Interviewer: The target is phage baseplate assembly protein V, from Bacillota, possibly just one domain of it.

Its sequence is: MDIYGILNNLIRIGTISSINPNEAKARVMFEDRDNLVSKEFSLLFNRTIGIQDYAIPMAGEQVVCLLLPNGLEEGYILGSFYTKKNTPPANDENKRLIKFEDGTLIEYNKGQITIFGAKDINIVSAKVVNVSGSEGIMINGDVKVNGNIKASGRIIGGN

The starting minibinder is: GFEDLSEEEFLEIAKELKQDLENEGPKEINKIVLSDKSEDEKIKEIADYAKKALLKILKKYFN

Designer: All structures and outcomes here are computed, with each mutation's effect inferred from a predicted interface and never measured.

Interviewer: The first design is F10L/E39T. The binder's F10, in the first helix, rests on target L68 and P69, and its E39, in the second, lies against target K84. What happens?

Designer: Predicted binding is weaker, and the model finds no convincing placement for the binder. Leucine may cover the nonpolar patch less well, or threonine may lose a useful negative charge near the lysine. The starting sequence remains the parent.

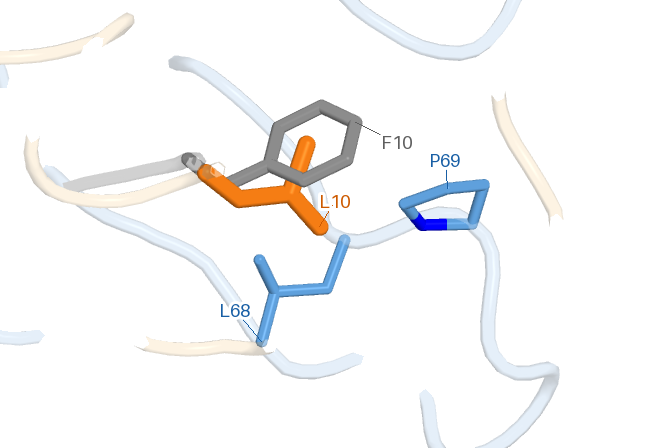
F10L beside target L68 and P69, with the old side chain gray, the new one orange and target residues blue. Only one of the repeated predictions is pictured each time, with dashes for its possible hydrogen bonds; only those that persist from model to model count as bonds in the text.

Interviewer: What about F10W alone, at that same patch?

Designer: The modelled interface improves, making this the parent sequence. Tryptophan keeps target L68 and P69 and also reaches target L10 and L66. Its larger ring system probably buries hydrophobic surface that phenylalanine leaves uncovered.

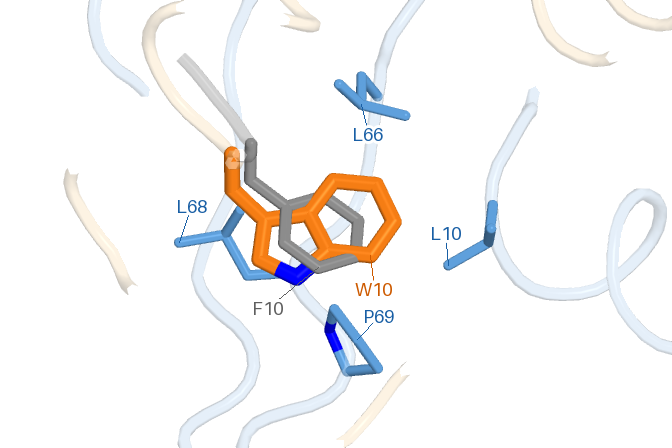
F10W with target L10, L66, L68 and P69.

Interviewer: Next is F2Y/A47R. The binder's F2, in a terminal loop, touches target I3, I6 and L10, while A47 in its second helix meets target I13.

Designer: This design is predicted to bind more tightly, and both mutations carry forward. Y2 retains only target I6. R47 lies against target N8 and I13 and hydrogen-bonds to the backbone of target N8 and I11. Arginine is long enough to reach backbone oxygens, which may outweigh repulsion from the target's nearby R12, though this pair cannot tell us which mutation helps.

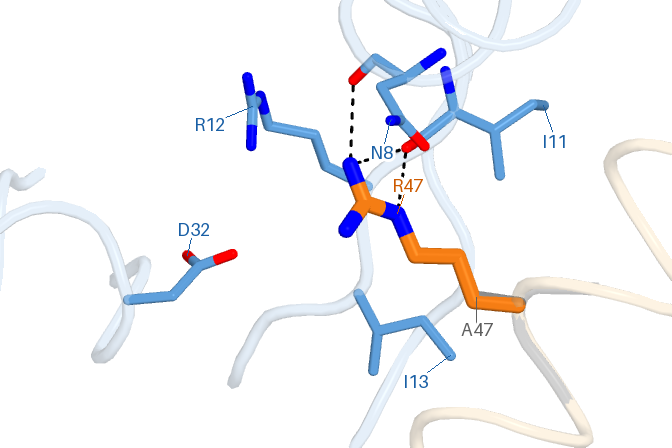
A47R among target N8, I11, R12, I13 and D32.

Interviewer: Then R47F/K51R changes that arginine and the binder's K51, which lies on target L7 and I11 and hydrogen-bonds to target N8.

Designer: That brings a large predicted loss, with no reliable bound arrangement, so the parent stays. A phenyl ring cannot donate arginine's hydrogen bonds, and the bulkier tip of R51 might also fit poorly beside target N8.

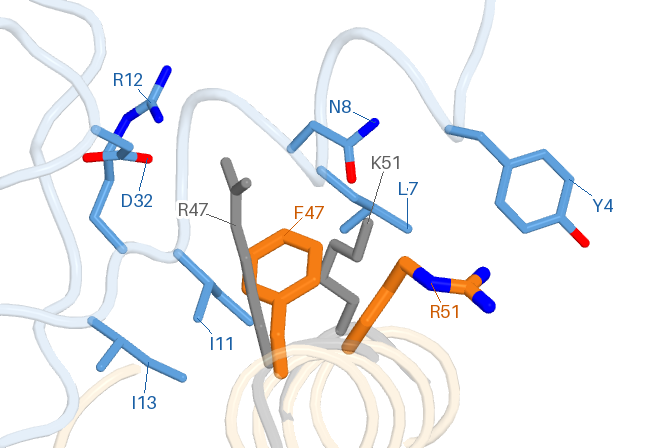
R47F/K51R with target residues including L7, N8, I11 and I13.

Interviewer: How does I43S fare? The binder's I43, in the second helix, sits against target I13.

Designer: Predicted binding is about the same, and the mutation is not adopted. Serine only grazes target I13 and Q62, and the binder's K42 no longer sits close to the like-charged target K84. The isoleucine's packing seems dispensable.

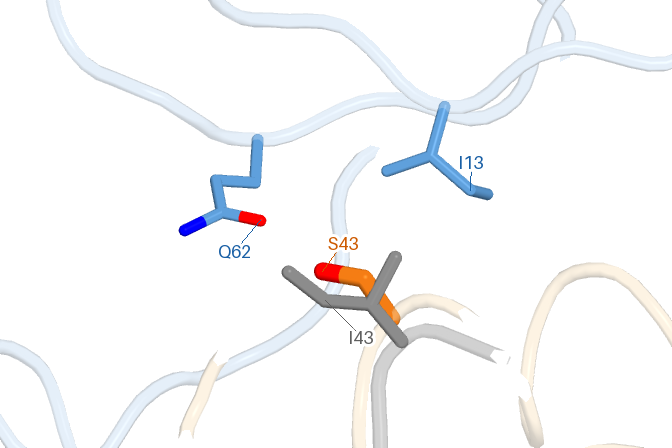
I43S near target I13 and Q62.

Interviewer: Consider W10R/K42Q. The binder's W10 covers target L10, L66, L68 and P69, and its K42, in the second helix, is near the positive target K84.

Designer: By the model, it is far less likely to bind, so neither mutation stays. R10 holds only target L68, and the binder's Y2 loses target I6. Q42 just brushes target K84, which gains a hydrogen bond with the binder's K37 backbone. I suspect the main cost is putting a charge where a broad ring covered hydrophobic residues.

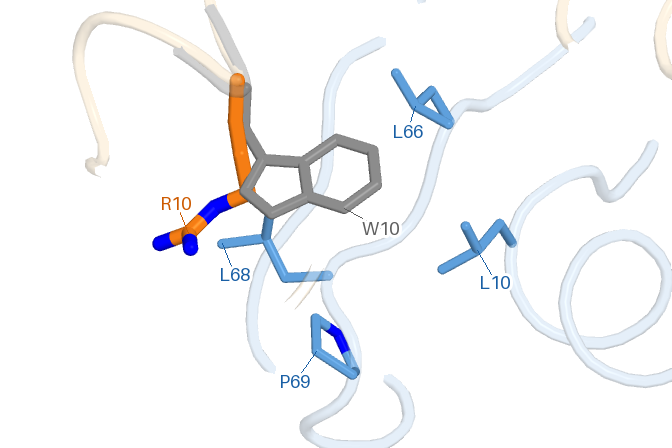
W10R with target L10, L66, L68 and P69.

Interviewer: And E3F/R47V? The binder's E3, in the terminal loop, has no lasting target contact, while its R47 bonds to the backbone of target N8 and I11.

Designer: The modelled interface deteriorates sharply, and the parent is retained. F3 finds target I6, L10 and P69, but V47 touches only target I13, and the binder's L55 leaves target I3. The added hydrophobic contact may not make up for the lost hydrogen bonds, although either mutation could be responsible.

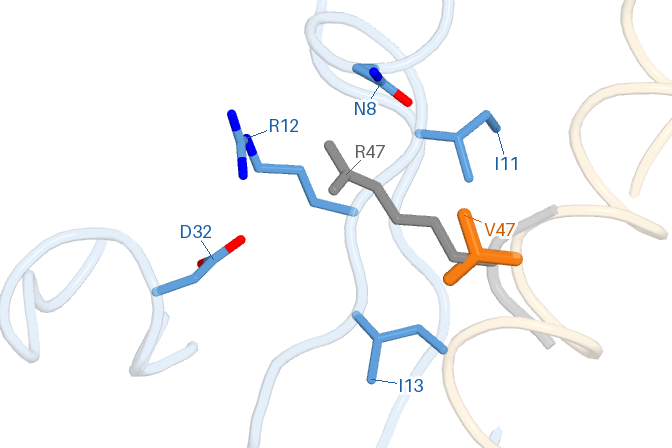
R47V among target N8, I11, R12, I13 and D32.

Interviewer: Now Y2F/I13K. The binder's Y2 touches target I6, and its own I13, in the first helix, is only just in reach of target L66.

Designer: Predicted binding is much weaker, with no trustworthy pose, so both are dropped. Phenylalanine at position 2 is compatible with the starting complex, which points suspicion at lysine. It may bring charge into a nonpolar region or disturb the binder's own packing.

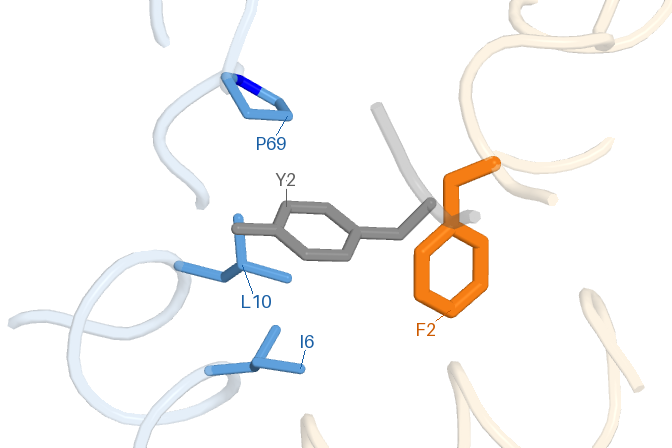
Y2F overlaid on the parent's pose, with target I6, L10 and P69.

Interviewer: Y2M/A14V changes that tyrosine on target I6 again, along with the binder's A14, which faces target Y76 from the first helix.

Designer: The model rates it much less likely to bind and cannot place it with confidence. The parent stands. Valine's branched side chain may crowd a spot where alanine fits closely, and it suits helices less well, but methionine could share the blame.

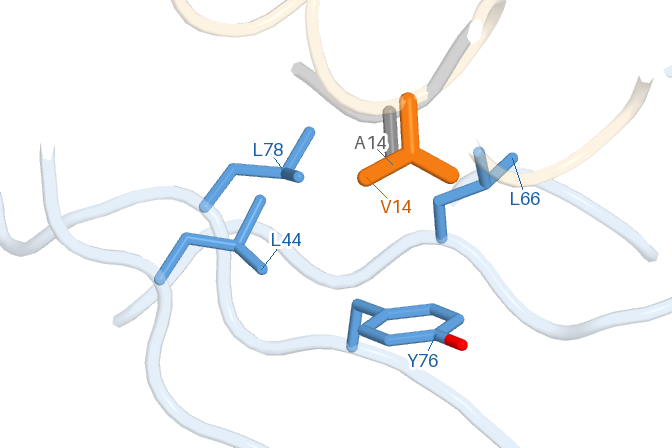
A14V with target L44, L66, Y76 and L78.

Interviewer: What does L21E do? The binder's L21 lies in the first helix, against target L78.

Designer: This single mutation causes a large predicted loss and leaves the pose uncertain, so leucine stays. Burying a carboxylate against a hydrophobic side chain means giving up bound water with little in return, which is the likely cost.

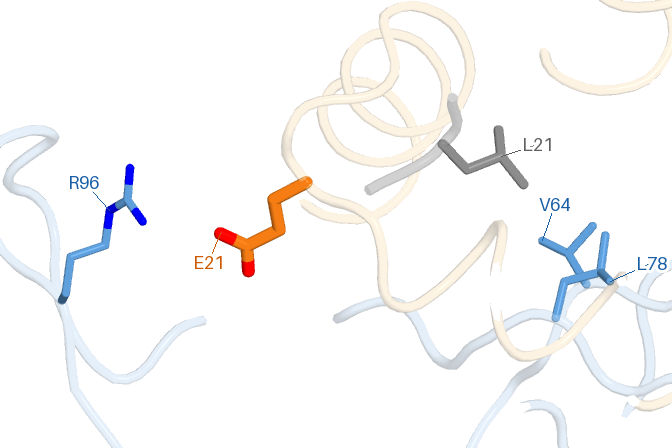
L21E overlaid on the parent's pose, with target V64, L78 and R96.

Interviewer: And E3K/L21E, which replaces that leucine on target L78 along with the binder's E3, a residue without a steady partner?

Designer: It is predicted to bind far more weakly than the parent and is set aside. Again no dependable complex emerges. L21E suffices to explain this, and reversing the charge at position 3 offers no rescue.

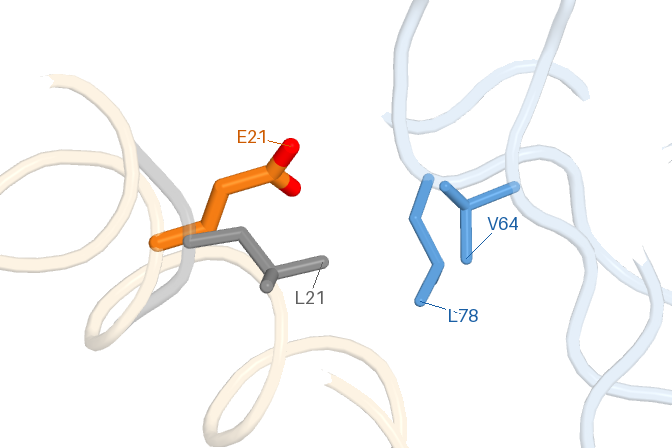
L21E near target V64 and L78.

Interviewer: Next comes V33T/K42Q. The binder's V33, late in the first helix, contacts target Y82 and T83, and its K42 is close to target K84.

Designer: Here there is a predicted gain, giving a new parent sequence. T33 keeps target Y82, Q42 settles against target K84, and the binder's K37 backbone hydrogen-bonds to that lysine. Glutamine plausibly relieves repulsion between positive charges, while threonine adds a hydroxyl without much change in shape. Their contributions are not separated, but this suggests W10R drove the loss in W10R/K42Q.

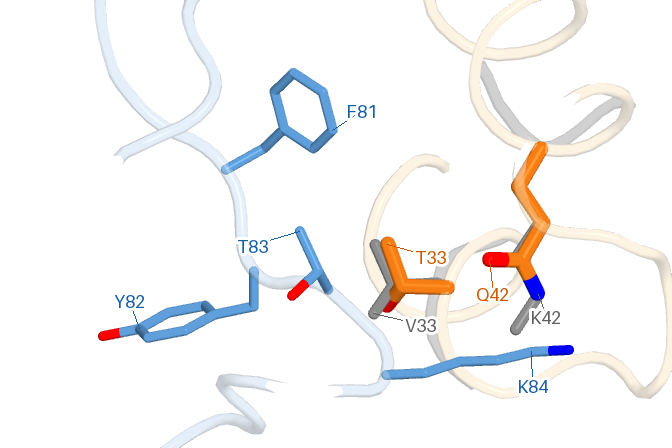
V33T/K42Q with target F81, Y82, T83 and K84.

Interviewer: What about I43K, where the binder's isoleucine rests on target I13?

Designer: The modelled interface is essentially as good as before, and the parent is kept. Lysine still lies on target I13, and adds a salt bridge to target E31 and a hydrogen bond to target Q62. However, the binder's D40 now sits near the like-charged target E31, which may offset those additions.

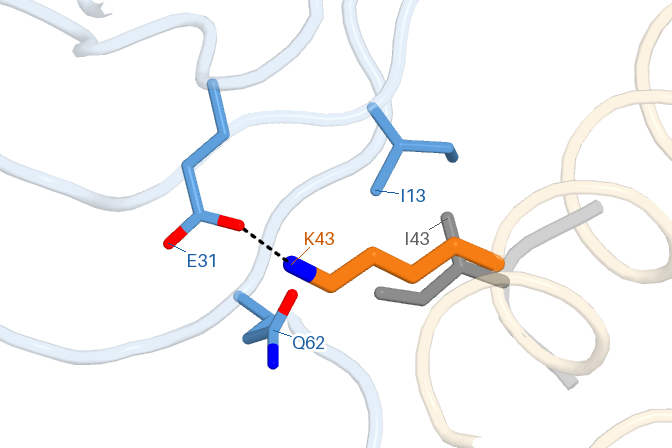
I43K with target I13, E31 and Q62.

Interviewer: Now R47F by itself. The binder's arginine touches target I13 and bonds to the backbone of target N8 and I11.

Designer: Predicted binding is much weaker, so arginine stays. F47 lies on target I11 and I13, but the hydrogen bonds vanish and the binder's L21 loses target L78. With the mutation isolated, it appears that hydrophobic bulk cannot replace those polar bonds, even though it removes the repulsion with target R12.

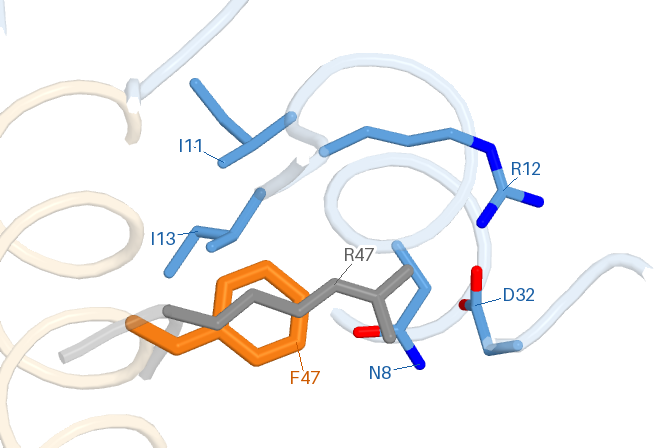
R47F among target N8, I11, R12, I13 and D32.

Interviewer: How about L21Q/E39L? In this parent, the binder's L21 touches target V64 and L78, and its E39 hydrogen-bonds to target Q62.

Designer: The design is far less likely to bind, by the model, and has no convincing pose. Neither mutation is kept. As with glutamate, a polar group at position 21 probably suits that hydrophobic surface poorly. Leucine at 39 also cannot make the hydrogen bond, so the cause is ambiguous.

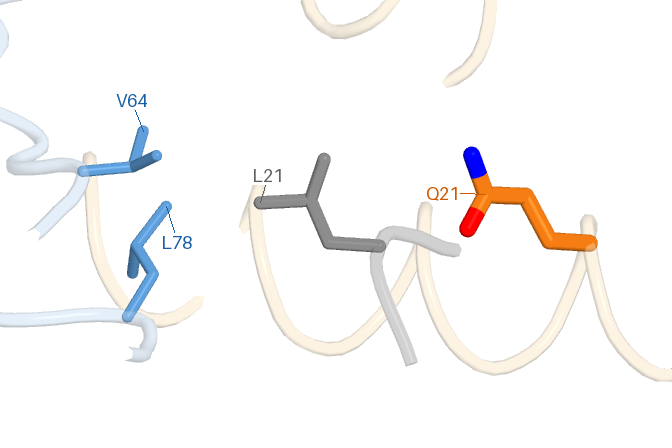
L21Q overlaid on the parent's pose, with target V64 and L78.

Interviewer: Then there is N23T/F62L. Neither the binder's N23, in the first helix, nor its F62, in the tail, makes consistent contact with the target.

Designer: The modelled interface improves, and this becomes the parent sequence. Neither new residue has a steady target partner either, so the contacts do not explain the gain.

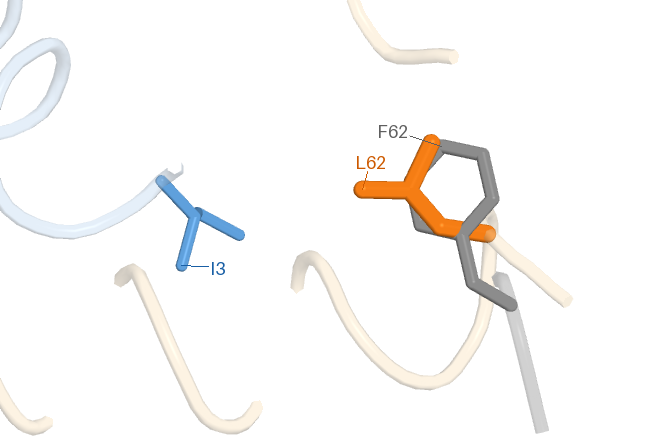
F62L with target I3.

Interviewer: And D20H/I43K? The binder's D20, in the first helix, has no regular target contact, and its I43 now touches target I13 and F81.

Designer: Predicted binding hardly changes, so the parent stays. H20 finds no steady partner, while K43 keeps target I13, leaves target F81 and hydrogen-bonds to target Q62. The binder's R47 gains packing on target I11, and a backbone bond to target K84 passes from binder D36 to S35. Meanwhile binder T33 loses target P88, and binder E39 loses its bond to target T83. These exchanges may roughly cancel.

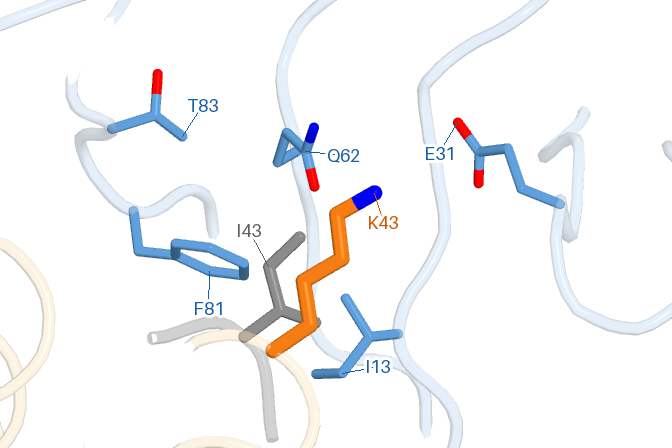
I43K with target I13, E31, Q62, F81 and T83.

Interviewer: Which design is best overall?

Designer: The one carrying F2Y/F10W/N23T/V33T/K42Q/A47R/F62L. Its modelled interface is confident, and it is predicted to bind much more tightly than the starting design.

Its sequence is: GYEDLSEEEWLEIAKELKQDLETEGPKEINKITLSDKSEDEQIKEIRDYAKKALLKILKKYLN

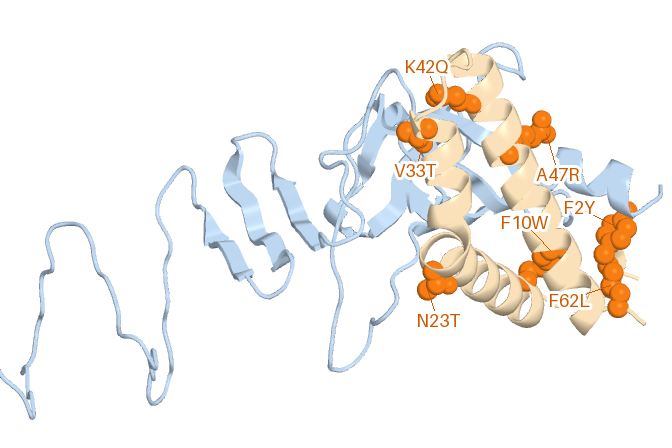
The final complex, with the target pale blue, the binder pale orange and side chains that differ from the start as orange spheres.

Interviewer: So what does this target want from a binder?

Designer: The predictions favor hydrophobic coverage from both helices, supported by well-placed hydrogen bonds. On the binder's first helix, they favor tryptophan at 10 over target L10, L66, L68 and P69, leucine at 21 on target V64 and L78, and probably a small residue at 14 against target Y76.

On the second helix, they favor arginine at 47, reaching the backbone of target N8 and I11, and tentatively a neutral glutamine at 42 beside target K84. The binder's E39 bonds to target Q62 and T83, and its K51 to target N8, though neither is changed alone. Binder L54, on target L7, L10, I11 and L66, adds hydrophobic packing but is untested. Position 43 is permissive, accepting isoleucine, serine or lysine.

The clearest things to avoid are a negative charge at binder position 21 and a hydrophobic ring in place of R47. The paired mutations also caution against positive charge at binder positions 10 and 13, and against trading away the aromatic ring at 10.